Substitutions in a nanobody modelled against UPF0225 protein EBO15_14310

The target is UPF0225 protein EBO15_14310 from Actinomadura harenae.

Target sequence: MAERGAEGCPCGLGAAYRDCCGRFHRGEAAAGTAELLMRSRYSAFVKLDAGYLLRSWHPATRPEGLEFEPGLRWEGLEIVRTVDGAVGDTRGVVEFRARYVQDGEPGELHEVSRFVRHDDAWVYVSGRIQA

Starting nanobody, numbered sequentially along the chain: QVQLQESGGGLVQAGGSLRLSCAASGTTFRNYEMGWYRQAPGKQREWVAGIMFFGLLTYADFVKGRFTISRDNAKNTVFLQMNSLKPEDTAVYYCNRLDTWDDIEADPWGKGTQVTVSS

Computed backbone of the complex, before any changes:
Amino acid sequence: MAERGAEGCPCGLGAAYRDCCGRFHRGEAAAGTAELLMRSRYSAFVKLDAGYLLRSWHPATRPEGLEFEPGLRWEGLEIVRTVDGAVGDTRGVVEFRARYVQDGEPGELHEVSRFVRHDDAWVYVSGRIQA
Amino acid sequence: QVQLQESGGGLVQAGGSLRLSCAASGTTFRNYEMGWYRQAPGKQREWVAGIMFFGLLTYADFVKGRFTISRDNAKNTVFLQMNSLKPEDTAVYYCNRLDTWDDIEADPWGKGTQVTVSS
């Protein structure tokens, strides 16, 4: 696992991790939009933060627990588009591309993810791979 | 449509190991969240383990530490390595997709593969 200093947040917004998605991961703030929640979850995948992933998951679709697939490394995130999910909305959709390397082979996850507000927080519900 | 074939079951002594396979045609497993389920006679089918988007692996508490789910993208195959088997693990094991946005009903179940653990 690569060591990371105070470099930019994995989510791609340009701020340092501690001042960006780290705030959400440490529980100091909540993501205010579906896009920001998606970015924070991407960063949690990079940081292998299972706890954050579980608590930002809708209870109806949340797994009991999770582990990370060995040999998988995330290389970048691009938000393609969003539908709703702004401050004040109750539902949101985020389409994104996430680049990865699995056991030395590059690949890309192209997904449309659905988010809702649940107990006054944005949570992930489910996703669908795009061709 | 996705077609799934489970294999690798058999009779094994308690404490033994088996490796189940789930081969797919019509899709790539990387594109779907996949799971293993089991059903013992007279019981409801229950979830066992899953491999999700972003490479997340999930396990039911009753198998944690004993079972490992994995995949081989080149062979388009998902595996369930079952170690430290107990008689209560006796069941027919199935693989299937987990959830998707457009699934109102689950995909059809395959025939499954029988696992029998004797004491």
């Amino acid at each position: 696992m690569a060591e990371r200093g105070a470099e930019g947040c994995p989510c791609g917004l340009g701020a340092a991790y501690r001042d960006c998605c780290g705030r959400f991961h440490r529980g100091e703030a909540a993501a205010g939009t579906a896009e920001l929640l998606m970015r924070s979850r991407y960063s949690a995948f990079v940081k292998l933060d299972a706890g954050y992933l579980l608590r930002s998951w809708h209870p109806a679709t949340r797994p009991e627990g999770l582990e990370f697939e060995p040999g998988l490394r995330w290389e970048g995130l691009e938000i393609v588009r969003t539908v709703d999910g702004a401050v004040g909305d109750t539902r949101g959709v985020v389409e994104f591309r996430a680049r990865y390397v699995q056991d030395g082979e590059p690949g890309e996850l192209h997904e449309v993810s659905r988010f809702v507000r649940h107990d006054d927080a944005w949570v992930y519900v489910s996703g669908r791979i795009q061709a | 449509q996705v077609q799934l074939q489970e294999s690798g079951g058999g009779l094994v002594q308690a404490g033994g190991s088996l490796r189940l396979s789930c081969a797919a045609s019509g899709t790539t497993f990387r594109n779907y969240e996949m799971g293993w389920y089991r059903q013992a006679p007279g019981k409801q089918r229950e979830w066992v383990a899953g491999i999700m988007f972003f490479g997340l692996l999930t396990y039911a508490d009753f198998v944690k530490g004993r079972f490992t789910i994995s995949r081989d993208n080149a062979k388009n195959t998902v595996f369930l390595q079952m170690n430290s088997l107990k008689p209560e693990d006796t069941a027919v094991y199935y693989c299937n997709r987990l959830d998707t946005w457009d699934d109102i009903e689950a995909d059809p179940w395959g025939k499954g593969t029988q696992v029998t653990v004797s004491s």

All structures and binding effects here are computed and would need experiments to confirm them.

1. All told, the R30K variant is predicted to bind about as well as the starting design, which remains the incumbent. In CDR1, Arg30 only grazes target Tyr100, and Lys30 lightly brushes Tyr100 and Pro106. Exchanging one long, positive side chain for another probably matters little at so peripheral a site.

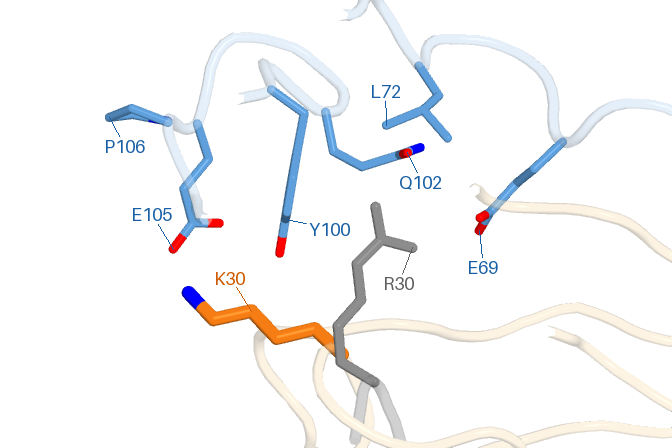
R30K, with the old side chain gray, the new one orange, and target residues including Tyr100 and Pro106 blue. Only one of the repeated predictions is pictured each time, with dashes for its possible hydrogen bonds; the discussion ignores those that don't recur across predictions.

2. With F53L and T58R in place, predicted binding is weaker than for the incumbent. In CDR2, Phe53 rests against target Glu111, Gly127 and Ile129, and Thr58 against Pro63 and Leu66. The variant cannot be placed reliably. Lost aromatic packing or a long, charged arginine beside nonpolar residues could be responsible.

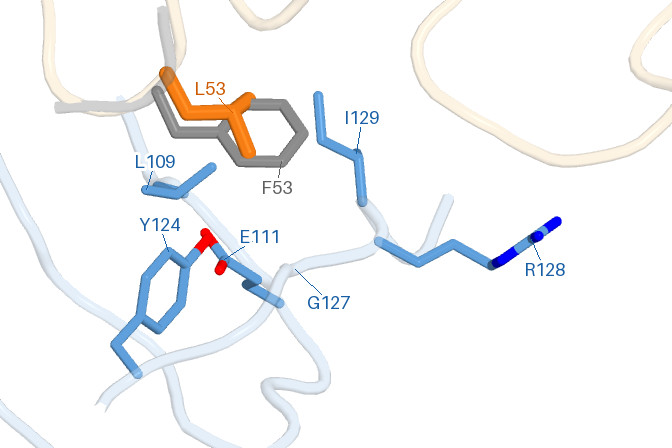
F53L with target Glu111, Gly127 and Ile129.

3. Under F54A and Y59D, both in CDR2, modelled binding is worse. Phe54 occupies a hydrophobic pocket formed by target Met38, Tyr42, Phe45, Trp74, Phe96 and Leu109, while binder Tyr59 lies against target Glu67. The new arrangement is uncertain, but alanine may leave the pocket empty and aspartate may repel the glutamate.

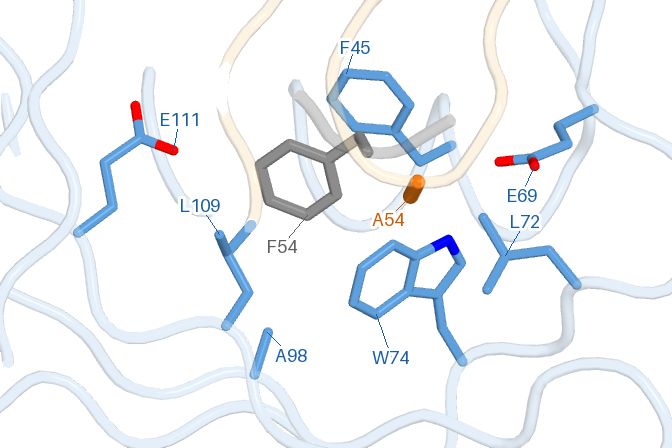
F54A laid onto the earlier design's pose, with target Phe45, Trp74 and Leu109.

4. If G55L is introduced into CDR2, binding is expected to weaken. Gly55 makes a backbone-to-backbone hydrogen bond with target Glu69, and the leucine variant has no dependable pose. Glycine may permit a backbone shape or close approach that a bulky residue prevents.

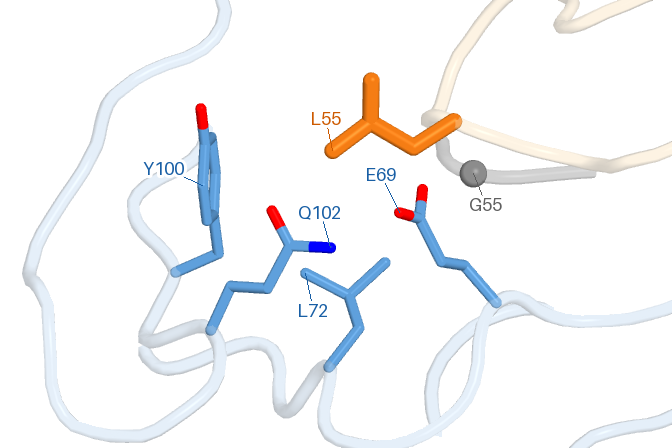
G55L with target Glu69, Leu72 and Tyr100.

5. On this prediction, R30M with T58Y would make binding weaker, and the variant's contacts are unresolved. Arg30 is marginal to the interface, so a large ring crowding target Pro63 and Leu66 at binder position 58 is a plausible cause, although neither substitution is tested alone.

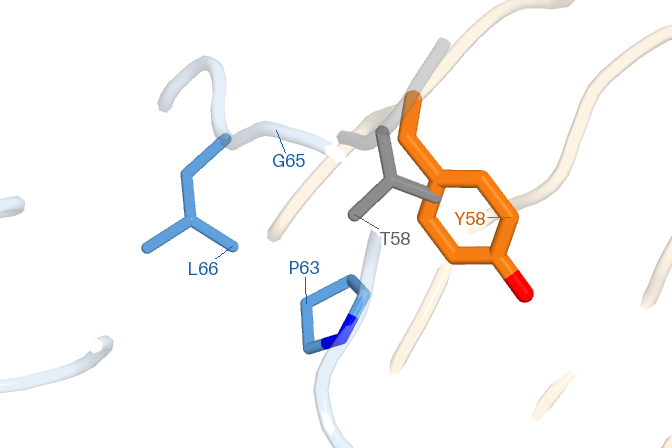
T58Y with target Pro63, Gly65 and Leu66.

6. The predicted effect of L56K with T100Y on affinity is detrimental. CDR2 Leu56 nestles among target Phe45, Leu53, Trp57, Leu66 and Phe68, whereas CDR3 Thr100 has no lasting contact. No trustworthy pose emerges, but burying a lysine's charge in that hydrophobic patch would probably be costly.

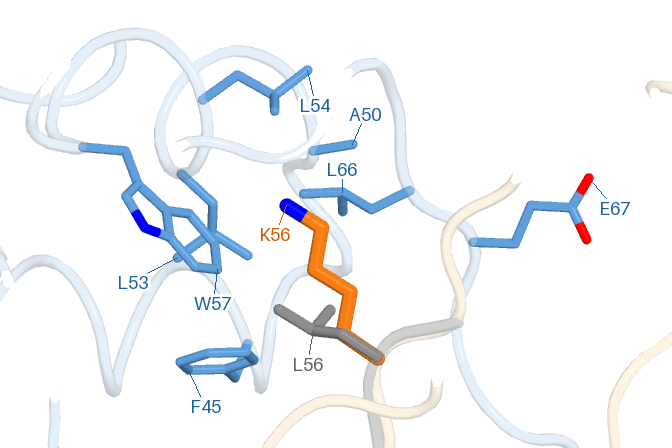
L56K laid onto the earlier design's pose, with target Phe45, Trp57 and Leu66.

7. Overall, the variant with N31Q and L56M is predicted to bind more weakly. CDR1 Asn31 leans on target Ile129, and binder Leu56 fills the hydrophobic patch. Neither replacement can be positioned with confidence. Both broadly preserve polarity, so their greater length or flexibility may be the difficulty.

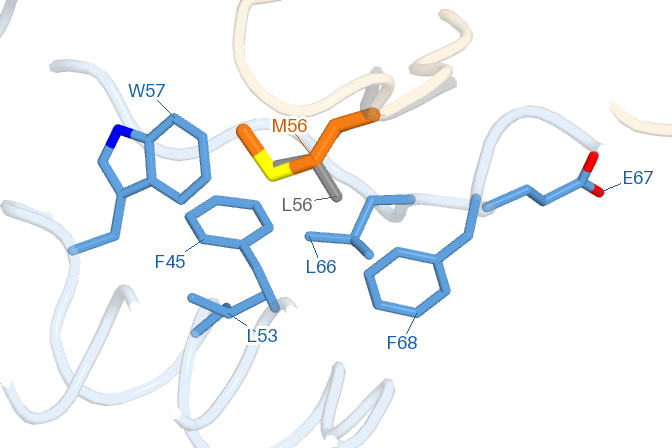
L56M with target Phe45, Trp57, Leu66 and Phe68.

8. With G55I and D102Y in place, computed binding is weaker than for the incumbent, and the pose is uncertain. Tyrosine removes the charge that lets CDR3 Asp102 form a salt bridge with target Arg128. Isoleucine adds bulk where Gly55 bonds to the target backbone. Either could contribute.

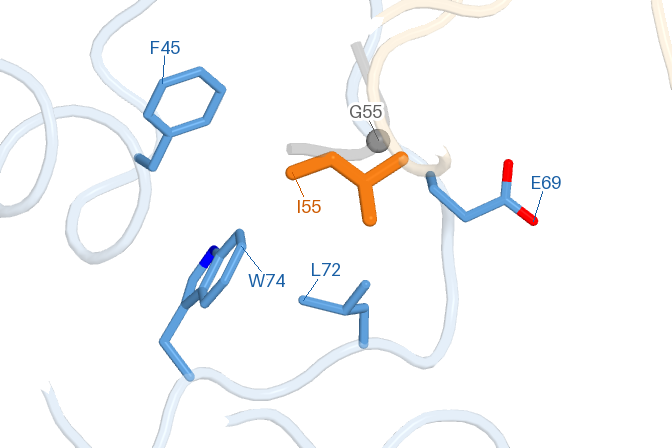
G55I with target Phe45, Glu69, Leu72 and Trp74.

9. Under G55Y, predicted binding is worse, again without a reliable pose. Aliphatic and aromatic replacements have now each lost on their own, suggesting that the backbone contact with target Glu69 tolerates little bulk. The starting design is still the incumbent.

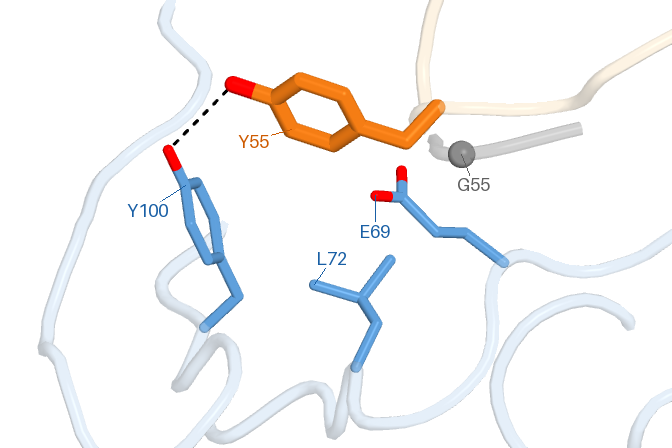
G55Y with target Glu69, Leu72 and Tyr100.

10. If F54M is introduced, binding is expected to improve, and this variant becomes the incumbent. Met54 retains contact with target Tyr42, Phe45, Trp74, Phe96 and Leu109 but not Met38, and binder Asn31 loosens from target Ile129. Those losses do not explain the gain. A flexible nonpolar chain may simply fit the pocket more comfortably than a rigid ring.

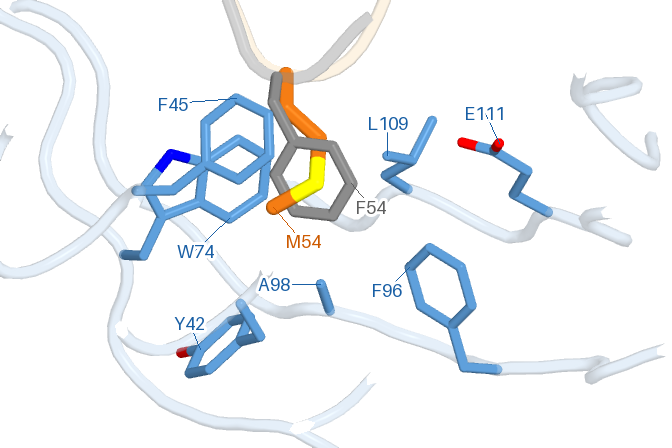
F54M with target Tyr42, Phe45, Trp74, Phe96 and Leu109.

11. On this prediction, F53K with Y59H would leave binding much the same, so neither is kept. Lys53 preserves the phenylalanine's contacts with target Glu111, Gly127 and Ile129, loses Arg128, and adds a hydrogen bond to the Gly127 backbone. His59 only skims target Glu67, where tyrosine packed. Gains and losses may cancel.

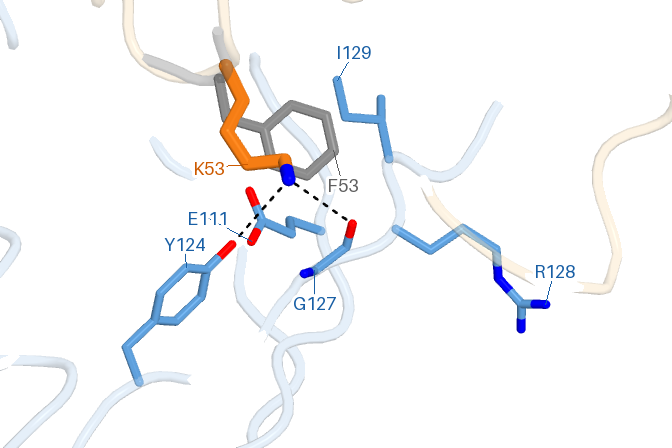
F53K with target Glu111, Gly127, Arg128 and Ile129.

12. For Y32N, no appreciable effect on affinity is expected, and the incumbent stands. Neither residue at this CDR1 position engages the target consistently. Binder Phe53 gains contact with target Phe45, without evident benefit.

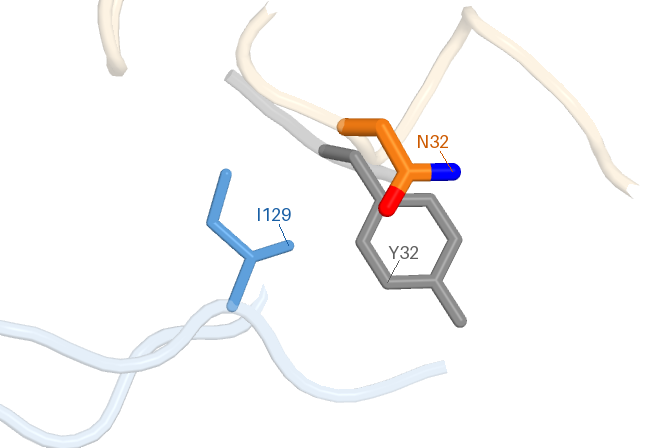
Y32N with target Ile129.

13. All told, the variant with N31D and F53S is predicted to bind more strongly, and both substitutions join F54M in the incumbent. Asp31, like the asparagine before it, scarcely reaches target Ile129. Ser53 trades the ring's broad packing for a hydrogen bond to target Glu111. A compact hydroxyl plausibly suits this acidic neighbour, though its contribution is not isolated.

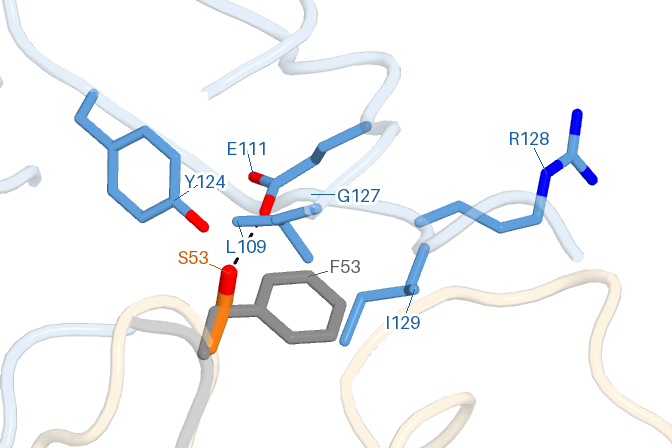
F53S with target Glu111, Gly127 and Ile129.

14. With S53R in place, modelled binding is weaker than for the incumbent, so serine stays. Arg53 replaces the serine's hydrogen bond with a salt bridge to target Glu111, packs against Glu111 and Gly127, and hydrogen-bonds to Tyr124 and the Gly127 backbone. These contacts do not account for the decline. Desolvating and immobilizing arginine may cost more than they return.

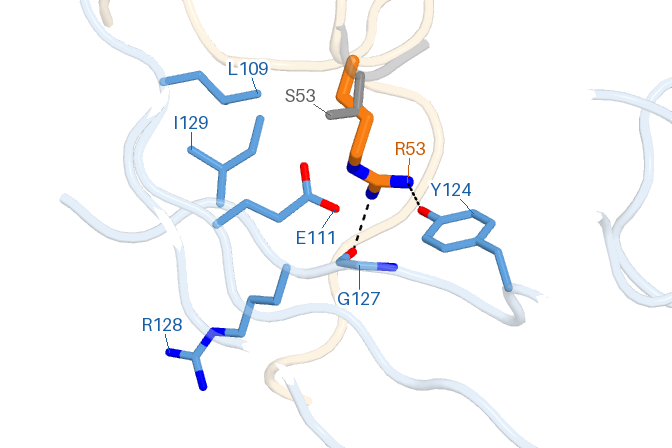
S53R with target Glu111, Tyr124 and Gly127.

15. Under L56I and W101T, predicted binding is better, and both are carried forward. Ile56 keeps contact with target Phe45, Trp57 and Leu66 but releases Phe68. In CDR3, Trp101 covers target Arg114, Ser126, Gly127 and Arg128, whereas Thr101 merely brushes Ser126. Reduced contact leaves the gain unexplained. Isoleucine may fit its patch better, or the largely polar surface may be a poor partner for tryptophan.

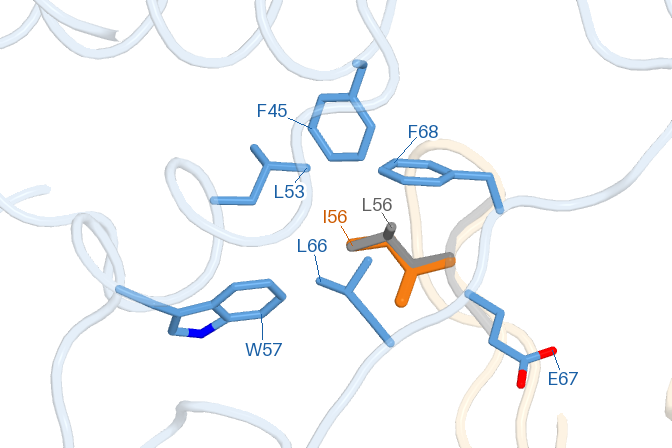
L56I with target Phe45, Trp57, Leu66 and Phe68.

16. If L98M and T100V are introduced into CDR3, binding is expected to stay about the same, and the incumbent is retained. Neither original residue contacts the target steadily. Met98 remains unengaged and Val100 just reaches target Gly127, so the interface probably changes little.

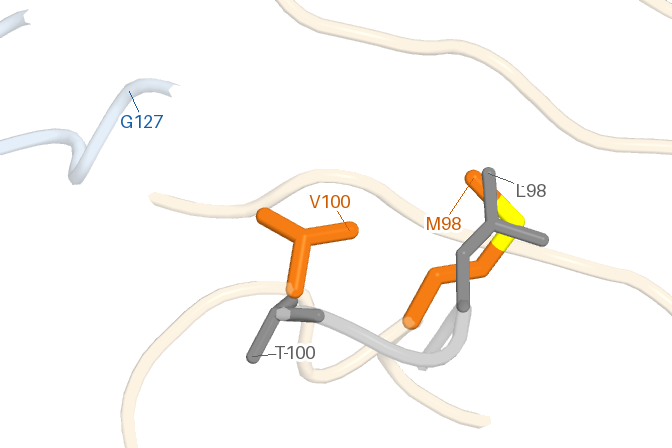
T100V and L98M with target Gly127.

The best design is that of round 15, carrying N31D, F53S, F54M, L56I and W101T. It is predicted to bind far better than the starting nanobody, and its interface is modelled with confidence.

Final sequence: QVQLQESGGGLVQAGGSLRLSCAASGTTFRDYEMGWYRQAPGKQREWVAGIMSMGILTYADFVKGRFTISRDNAKNTVFLQMNSLKPEDTAVYYCNRLDTTDDIEADPWGKGTQVTVSS

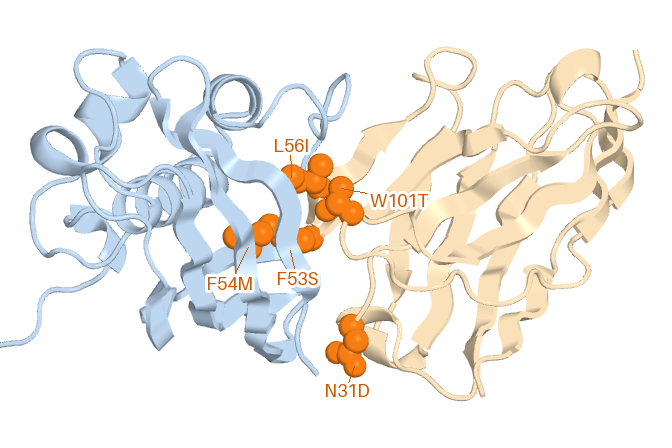
The whole final complex, with the target pale blue, the binder pale orange and side chains that differ from the start as orange spheres.

The predictions favor an interface carried by CDR2, with medium-sized hydrophobic residues at its centre. Binder Met54 enters the pocket of target Phe45, Trp74, Phe96 and Leu109, where it outperforms phenylalanine. Branched Ile56 meets target Phe45, Trp57 and Leu66. At binder position 53, a small hydrogen-bond donor facing target Glu111 is favored, with serine preferred to arginine.

The loop is aligned by backbone hydrogen bonds from binder Gly55 and Leu57 to target Glu69 and Glu67, respectively, and the predictions favor keeping that glycine. Binder Met52, Thr58 and Tyr59 add packing against target Trp57, Pro63 and Glu67 in turn, and framework Arg71 forms a salt bridge with target Glu69. CDR1 and CDR3 contribute little direct contact in the final model, and binder position 101 needs no large aromatic.

The clearest thing to avoid is bulk at binder position 55. Paired substitutions argue more tentatively against alanine at 54, a charge at 56, large residues at 58 and an acid at 59. Overall, predicted binding to this target appears to depend more on how well side chains fit than on how widely they touch.